Side-chain replacements in a nanobody against ribonuclease 3

The target is the RNase III domain of ribonuclease 3 from Mycoplasma genitalium.

Target sequence: LATFLKNLDIFPNNWEFFEKAFIHASYINEHEDVSESYDRLEFLGDALIDFVVAKKLFELYPKYNEGLLTRTKIEIVKGENLNRIGMELKLGDFVKLSNGAELTENTVGDVLEALVGAIYEDMG

Starting nanobody, numbered sequentially along the chain: EVQLVESGGGLVQPGGSLTLSCAASGFTVSDYYIAWYRQAPGKKRELVAGIYDNGNRLQADSVKGRFTISRDNAKNSVYLQMNSLRAEDTAVYYCAAGNQKGQANREDFDYWGQGTLVTVSS

Predicted structure:
């Protein structure tokens, strides 16, 4: 995990946020010492991605009307695209799951959002 | 010399099963992310399943519950068990390997096999 974050130019101040970003809810069922999955970080990260993309589109396309900006944003932030990006980053290699559980494309996208949430909580 | 050789493709009826094999030489499969991709005529190549070097398995939504990836380190091979096959599963299936030794990498896979054809037809 540390090498992965370094390759992304991420240098954690509080490692707990980054470790939590990779904890699937199934992992908690088998590990009593872990009480929280990535779900809350994912919630935060979803909002952050939405904001950052909207802001960038506003800046890049000053002649787009609101409808076109909205449609363009949706295409960028839709679950399929986030899942693809998470898979290209190979985030699944760091996810902690219960024994026998499998990753889905959606799980990889959820972890991407959780990682964004962790970055914000650590840097903010 | 690095090679990935797929085998096990063929003609099967809807609802049937096949097992695809990917035999690797020139590298150790457990050090790599290994994935199965497929490409139907006129379509883009799409991910089907993957297995990470730590053993985590990934399954694409289009095949959820039907396909299972596995790895046999003694044979240096990866397998795709395909069950409940449908006509839309007809494609050339490719095995691919990407190096993940301590790198966060968005690049294409390092190695690809030549593919094995799976045809699902009544």
């Amino acid at each position: 995990l540390a090498t992965f974050l370094k390759n992304l130019d991420i240098f954690p101040n509080n490692w707990e946020f980054f470790e939590k970003a990779f904890i699937h809810a199934s992992y908690i069922n088998e590990h009593e010492d872990v009480s929280e999955s990535y779900d809350r970080l994912e919630f935060l990260g979803d909002a952050l991605i939405d904001f950052v993309v909207a802001k960038k589109l506003f800046e890049l396309y000053p002649k787009y009307n609101e409808g076109l900006l909205t449609r363009t944003k949706i295409e960028i932030v839709k679950g399929e695209n986030l899942n693809r990006i998470g898979m290209e980053l190979k985030l699944g290699d760091f996810v902690k799951l219960s024994n026998g559980a499998e990753l889905t494309e959606n799980t990889v996208g959820d972890v991407l959002e959780a990682l964004v949430g962790a970055i914000y909580e650590d840097m903010g | 010399e690095v090679q990935l050789v797929e085998s096990g493709g063929g003609l099967v009826q809807p609802g049937g099963s096949l097992t695809l094999s990917c035999a690797a030489s020139g590298f150790t499969v457990s050090d790599y992310y290994i994935a199965w991709y497929r490409q139907a005529p006129g379509k883009k190549r799409e991910l089907v399943a993957g297995i990470y070097d730590n053993g985590n398995r990934l399954q694409a939504d289009s095949v959820k519950g039907r396909f299972t990836i596995s790895r046999d380190n003694a044979k240096n091979s990866v397998y795709l068990q395909m069950n409940s096959l449908r006509a839309e599963d007809t494609a050339v299936y490719y095995c691919a390997a990407g190096n993940q030794k301590g790198q966060a990498n968005r690049e294409d896979f390092d190695y690809w096999g030549q593919g094995t054809l799976v045809t699902v037809s009544s």

All structures and outcomes described here are computed predictions, and none has been checked by experiment.

Round 1. The binder's CDR2 loop receives one replacement, glutamine 59 to aspartate. The glutamine's backbone forms a hydrogen bond with the backbone of target Leu103. The predicted effect is negative, and the starting design remains the running best. The variant cannot be placed reliably on the target. Aspartate could in principle make the same backbone bond, so that contact alone does not explain the result.

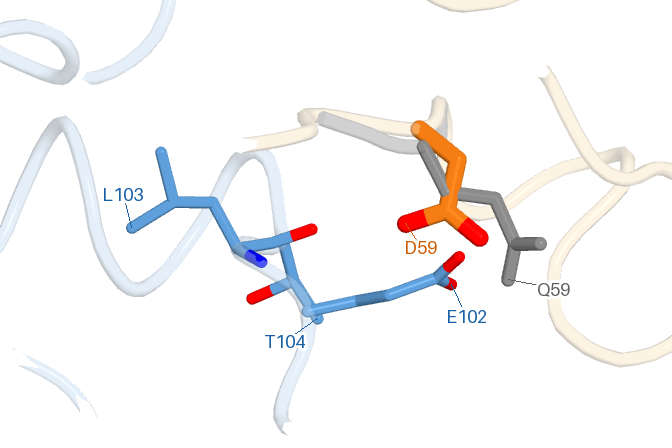
Glutamine 59 to aspartate, overlaid on the earlier pose, with the old side chain in gray, the new one in orange and target Glu102, Leu103 and Thr104 in blue. Only one of the repeated predictions is pictured each time, with dashes for its possible hydrogen bonds; the text follows the consensus of the predictions, so the two can differ.

Round 2. Asparagine 56 to methionine in CDR2 is paired with alanine 104 to phenylalanine in CDR3. The asparagine hydrogen-bonds to the target backbone at Gly92 and Val95, while the alanine rests against target Phe4. The pair has a negative predicted effect and is dropped. No dependable binding geometry emerges. Methionine lacks the amide that makes those bonds, though the bulk of phenylalanine could also be responsible.

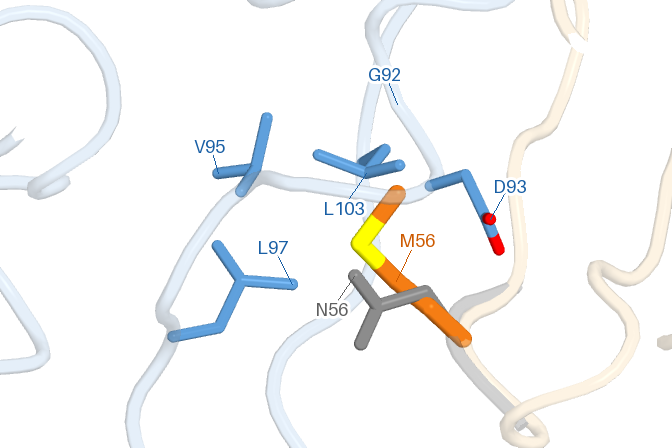
Asparagine 56 to methionine, overlaid on the earlier pose near target Gly92, Asp93 and Val95.

Round 3. The replacements are leucine 58 to phenylalanine in CDR2 and arginine 106 to tyrosine in CDR3. The leucine lies against target Met87 and Leu103, and the arginine forms a salt bridge with target Glu88. The predicted effect is negative, so the running best stands. The variant's position is uncertain. A rigid ring may fit the hydrophobic patch less well than leucine, but its effect cannot be separated from that of the tyrosine.

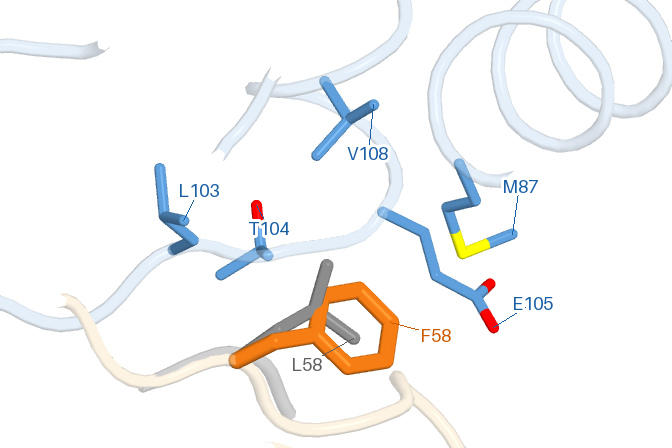
Leucine 58 to phenylalanine, with target Met87, Leu103 and Thr104.

Round 4. Arginine 57 to tyrosine in CDR2 comes with glutamine 100 to tyrosine in CDR3. The arginine lies along target Glu102, forms a salt bridge with it and shares a backbone hydrogen bond with target Leu103. The glutamine only grazes target Lys90. Together they give a negative predicted effect, and neither is kept. The model settles on no clear arrangement, and the missing positive charge beside Glu102 is one plausible cause.

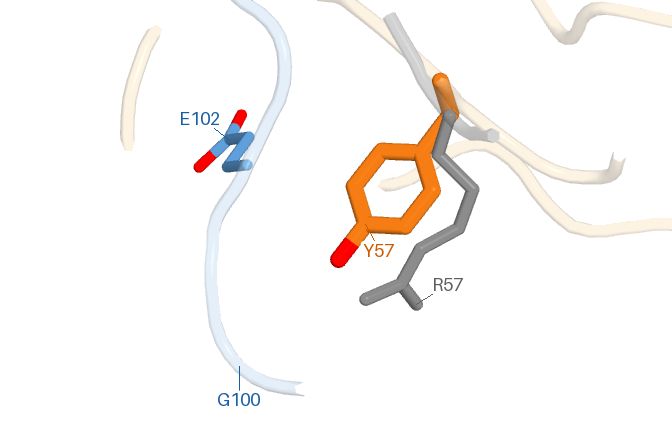
Arginine 57 to tyrosine, with target Gly100 and Glu102.

Round 5. This round combines glutamine 59 to tyrosine with glutamine 100 to serine. The first glutamine pairs its backbone with that of target Leu103, and the second brushes target Lys90. Against the running best, the predicted effect is negative, and both glutamines stay. There is no trustworthy picture of the new contacts, and the old ones offer little explanation.

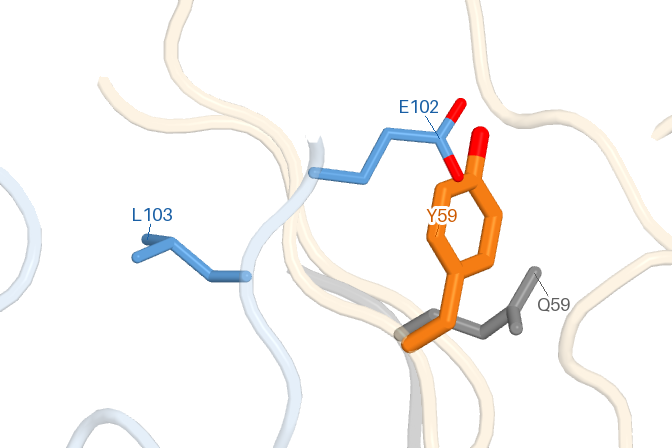
Glutamine 59 to tyrosine, with target Glu102 and Leu103.

Round 6. Two neighbours change, asparagine 56 to valine and arginine 57 to methionine. Their side chains supply, respectively, the bonds to the backbone of target Gly92 and Val95 and the salt bridge to target Glu102. The predicted effect is negative, and the variant is set aside. It finds no well-defined place on the target, perhaps because nonpolar side chains can reproduce neither interaction.

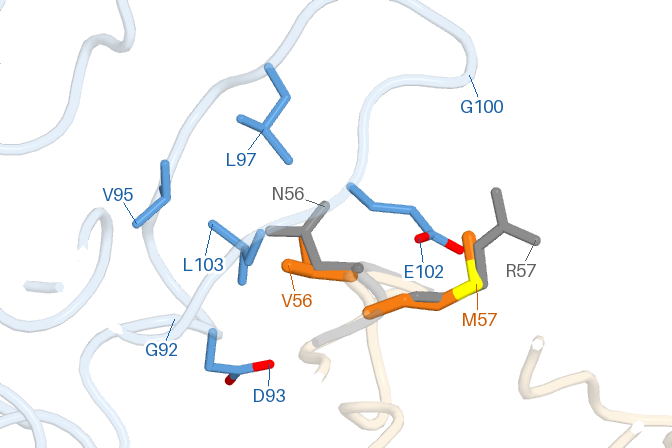
Asparagine 56 to valine and arginine 57 to methionine, overlaid on the earlier pose near target Gly92, Val95 and Glu102.

Round 7. Arginine 57 to leucine is tried with arginine 106 to serine. These arginines pair with target Glu102 and Glu88, respectively. A negative predicted effect leaves the starting design as the running best. The modelled complex is too uncertain to show new contacts. Removing two positive charges that face acidic residues may be costly, although the two need not matter equally.

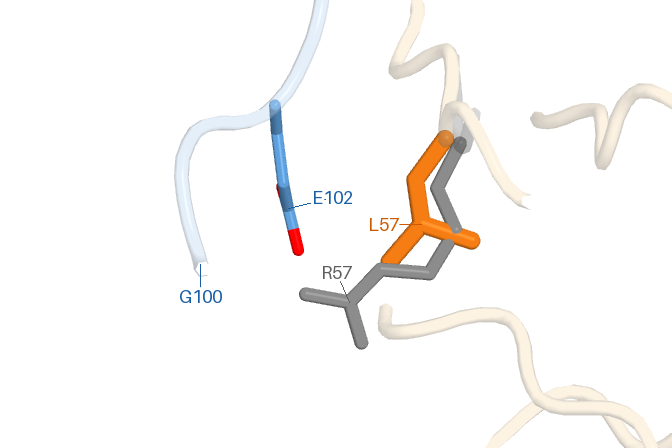
Arginine 57 to leucine, with target Gly100 and Glu102.

Round 8. CDR2 takes aspartate 53 to threonine and asparagine 56 to phenylalanine. The aspartate sits near the like charge of target Asp93, and the asparagine bonds to the backbone of target Gly92 and Val95. Here the predicted effect is negative, and both replacements are discarded. No reliable placement is found. Threonine should ease the repulsion, so any such benefit is presumably outweighed by exchanging a small amide for a large ring.

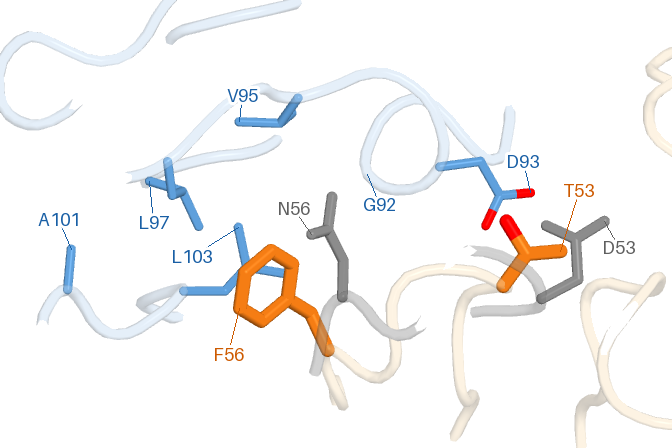
Aspartate 53 to threonine and asparagine 56 to phenylalanine, with target Gly92, Asp93 and Val95.

Round 9. The sole replacement is asparagine 54 to serine in CDR2. The asparagine rests on target Asp93 and hydrogen-bonds to its backbone. The predicted effect is positive, and the variant becomes the running best. Serine keeps both contacts and adds hydrogen bonding to the Asp93 side chain, while its own backbone also bonds to that residue. Its short side chain and hydroxyl probably let the loop fit more closely around the carboxylate.

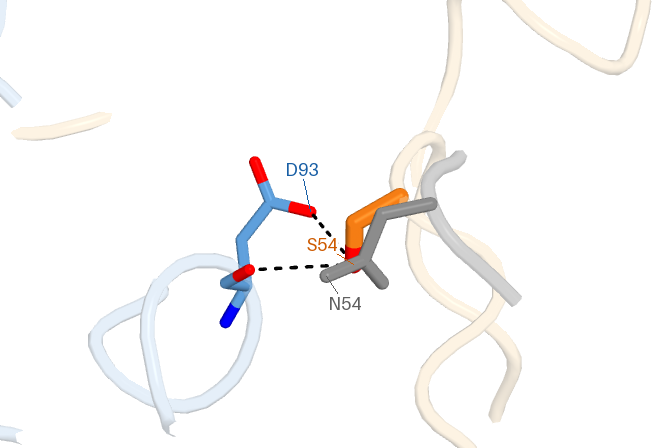
Asparagine 54 to serine, with target Asp93.

Round 10. Aspartate 53 to histidine alters the adjacent binder residue, whose carboxylate lies close to that of target Asp93. This replacement has a positive predicted effect and is carried forward with Ser54. Histidine leans on Asp93 and hydrogen-bonds to it. In CDR3, binder Asn99 and Asn105 now meet target Lys90, and Asn105 bonds to the backbone of target Leu89, although binder Lys101 loses a salt bridge with Asp93. The likely benefit is that a compatible polar group takes the place of a repelling charge.

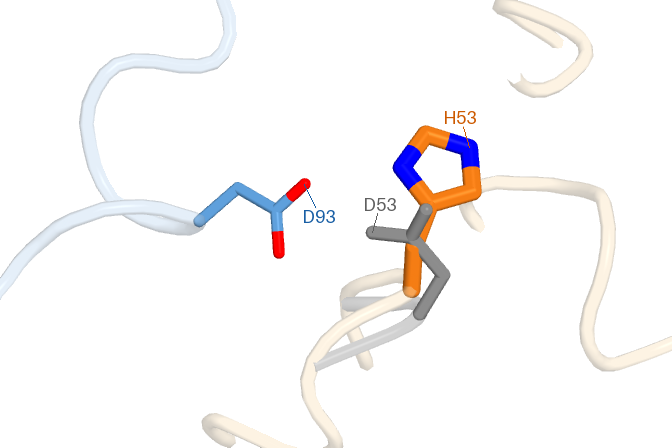
Aspartate 53 to histidine, with target Asp93.

Round 11. CDR3 receives glycine 98 to aspartate and glutamate 107 to alanine. The glycine has no lasting contact with the target, whereas the glutamate presses against target Glu88, another acid. The predicted effect is positive, and both join the running best. Binder Asp98 lies against target Lys90 and forms a salt bridge with it, and Ala107 scarcely reaches Glu88. Binder His53 loses its contacts with Asp93, as does Asn99 with Lys90. The gain may come from the added attraction, the removed repulsion or both.

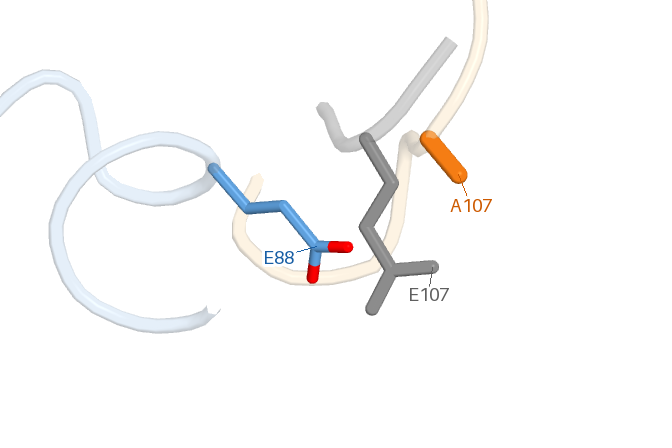
Glutamate 107 to alanine, with target Glu88.

Round 12. Arginine 57 to tyrosine is combined with leucine 58 to proline. In the running best, the arginine pairs with target Glu102 and bonds to the target backbone at Gly100 and Leu103, while the leucine touches target Met87, Leu103 and Thr104. The predicted effect is strongly negative, and neither is retained. The variant has no convincing placement. Tyrosine cannot keep the salt bridge, and proline may distort the stretch of backbone that pairs with Leu103.

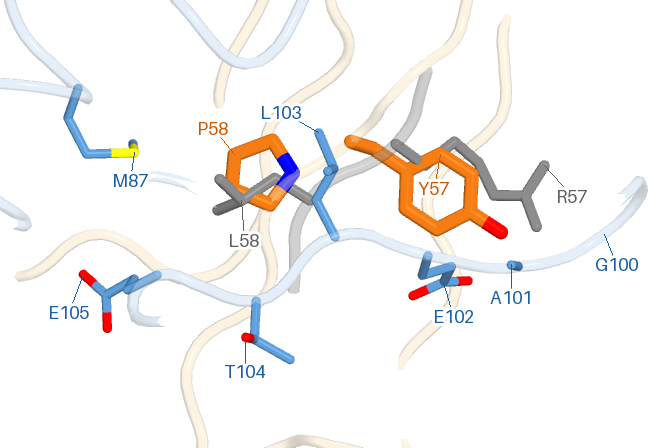
Arginine 57 to tyrosine and leucine 58 to proline, overlaid on the earlier pose near target Met87, Glu102 and Leu103.

Round 13. The replacements are asparagine 56 to aspartate and arginine 57 to lysine. The asparagine bonds to the backbone of target Gly92 and Val95, and the arginine engages target Gly100, Glu102 and Leu103. A large negative predicted effect leaves the running best unchanged. The new contacts cannot be read with confidence. Aspartate has asparagine's shape but no side-chain hydrogen-bond donor, and lysine has arginine's charge but lacks its broad guanidinium group. Either difference could matter where a side chain must meet backbone carbonyls.

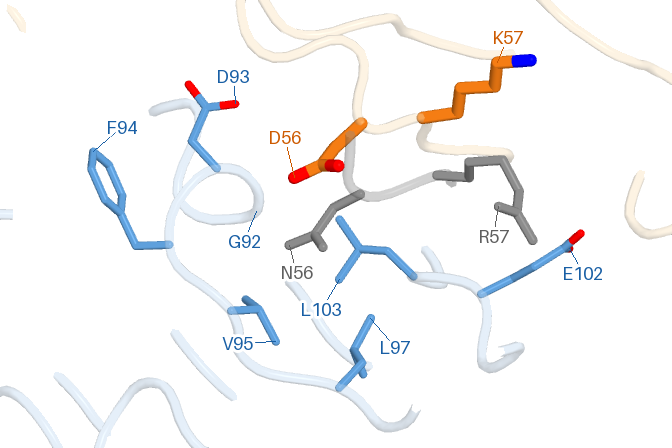
Asparagine 56 to aspartate and arginine 57 to lysine, with target Gly92, Asp93, Val95 and Glu102.

Round 14. Aspartate 98 to tyrosine accompanies glutamine 100 to tyrosine. The aspartate forms the salt bridge with target Lys90, and the glutamine at this stage hydrogen-bonds to target Asp93. The predicted effect is about neutral, so the running best is kept. Both tyrosines lie against Lys90, and Tyr100 also touches Asp93 and hydrogen-bonds to it. In the binder's framework, the backbone of Asp61 gains a bond to target Glu105. Aromatic contact with the lysine's hydrocarbon chain may roughly make up for the lost salt bridge.

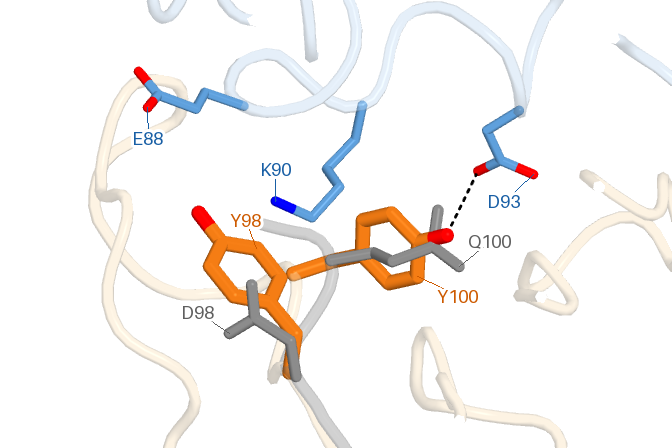
Aspartate 98 to tyrosine and glutamine 100 to tyrosine, with target Glu88, Lys90 and Asp93.

Round 15. This round makes asparagine 56 to leucine and leucine 58 to asparagine. The original asparagine bonds to the backbone of target Gly92 and Val95, and the original leucine covers target Met87, Leu103 and Thr104. The predicted effect is sharply negative, and the swap is dropped. The model cannot say where this variant sits. Both sites are plausibly mismatched, with hydrocarbon offered to polar backbone groups and an amide to a largely hydrophobic patch.

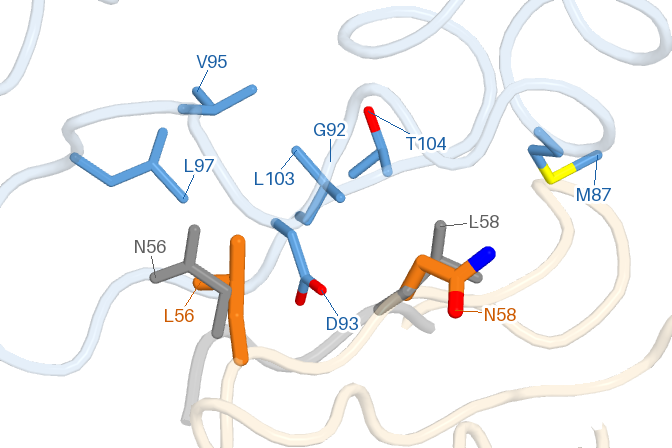
Asparagine 56 to leucine and leucine 58 to asparagine, with target Met87, Gly92, Val95 and Leu103.

Round 16. Serine 54 to asparagine restores the starting residue at a position where serine bonds to both the backbone and the side chain of target Asp93. Its predicted effect is negative, so serine stays. Asparagine still touches Asp93 and keeps the bonds involving backbone atoms, and the backbone of binder His53 gains a bond to the same residue. The bond between the two side chains is lost, however, which suggests that it underlies serine's advantage.

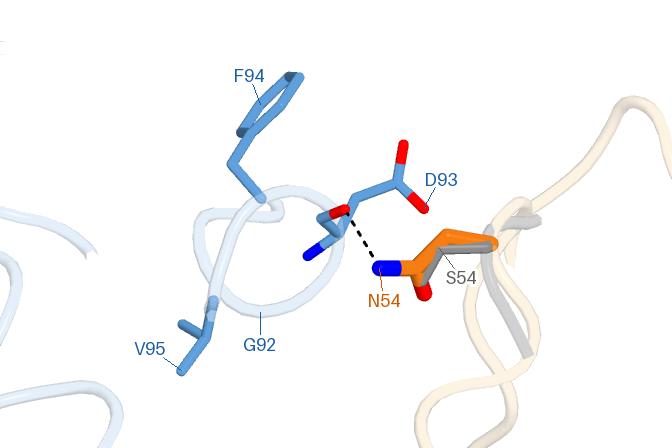
Serine 54 to asparagine, with target Gly92, Asp93, Phe94 and Val95.

Round 17. In CDR3, glycine 102 to isoleucine is paired with arginine 106 to leucine. The glycine has only glancing contact with target Phe4, and the arginine by now hardly reaches target Glu88. The predicted effect is positive, making this the running best. Binder Ile102 settles against target Phe4 and Leu89, while Leu106 lies on target Arg84, Met87 and Glu88 and bonds to Glu88 through its backbone. The backbones of binder Asp61, Lys101 and Gln103 gain bonds to target Glu105, Lys90 and Glu88, respectively. Binder Asp98 loses its close packing with Lys90 but keeps the salt bridge. Hydrophobic side chains probably cover helical surface that was poorly used before, though neither replacement can be credited alone.

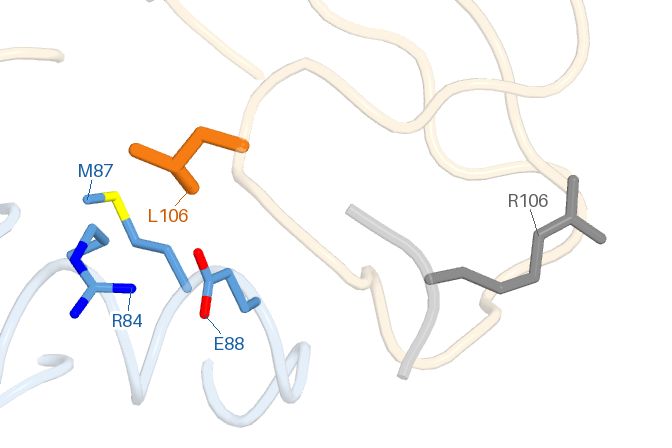
Arginine 106 to leucine, with the old binder overlaid on the new pose near target Arg84, Met87 and Glu88.

Round 18. The replacements are glutamine 100 to glycine and glutamine 103 to leucine, both in CDR3. The first glutamine hydrogen-bonds to target Asp93, and the second lies against target Glu88 and Lys90, sharing a backbone bond with Glu88. The combined predicted effect is negative, and the running best stands. Leucine preserves the contacts at its position, but glycine gives up the bond to Asp93 and only skims Lys90. That loss, perhaps with added loop flexibility, is the likelier cause, although the leucine may contribute.

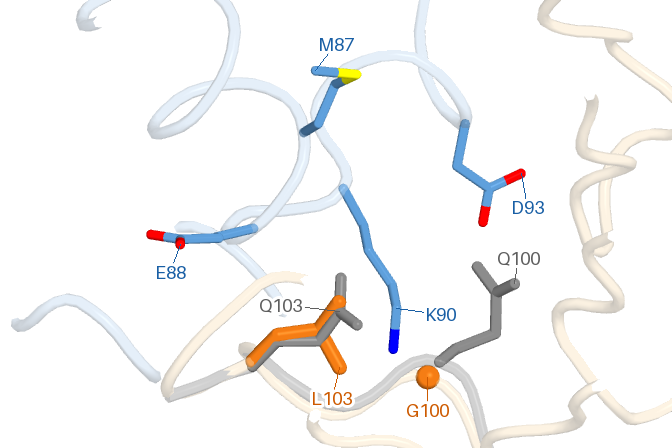
Glutamine 100 to glycine and glutamine 103 to leucine, with target Glu88, Lys90 and Asp93.

The best design overall comes from round 17 and is predicted to be far better than the start. It carries aspartate 53 to histidine, asparagine 54 to serine, glycine 98 to aspartate, glycine 102 to isoleucine, arginine 106 to leucine and glutamate 107 to alanine.

Final sequence: EVQLVESGGGLVQPGGSLTLSCAASGFTVSDYYIAWYRQAPGKKRELVAGIYHSGNRLQADSVKGRFTISRDNAKNSVYLQMNSLRAEDTAVYYCAADNQKIQANLADFDYWGQGTLVTVSS

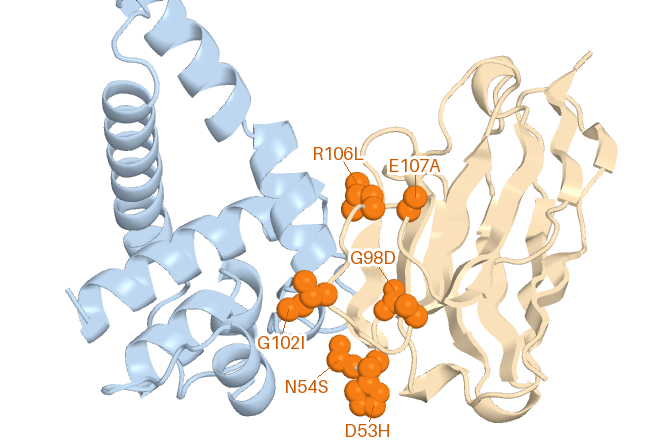
The whole final complex, with the target in pale blue, the binder in pale orange and the side chains that differ from the start as orange spheres.

The predictions favor a binder that keeps Asn56, Arg57, Leu58 and Gln59 in CDR2. This stretch offers an amide to the target backbone at Gly92 and Val95, a positive charge to target Glu102 and an aliphatic side chain to target Met87 and Leu103, while its own backbone pairs with Leu103. Every variant that alters it fares worse, although most carry two replacements. Around target Asp93, the preference is for polar hydrogen-bonding partners, with a small serine at binder position 54, histidine over aspartate at 53 and probably a donor such as glutamine at 100.

Target Lys90 is met by binder Tyr33 and Tyr52 and by an acid at 98, with tyrosines at both 98 and 100 serving about as well. Toward the target's helical residues Phe4, Met87 and Leu89, the predictions favor branched hydrophobic side chains at binder positions 102 and 106. They argue against acids facing target Asp93 and probably Glu88, and against disturbing binder positions 56 to 59, even with a pair of replacements that looks conservative.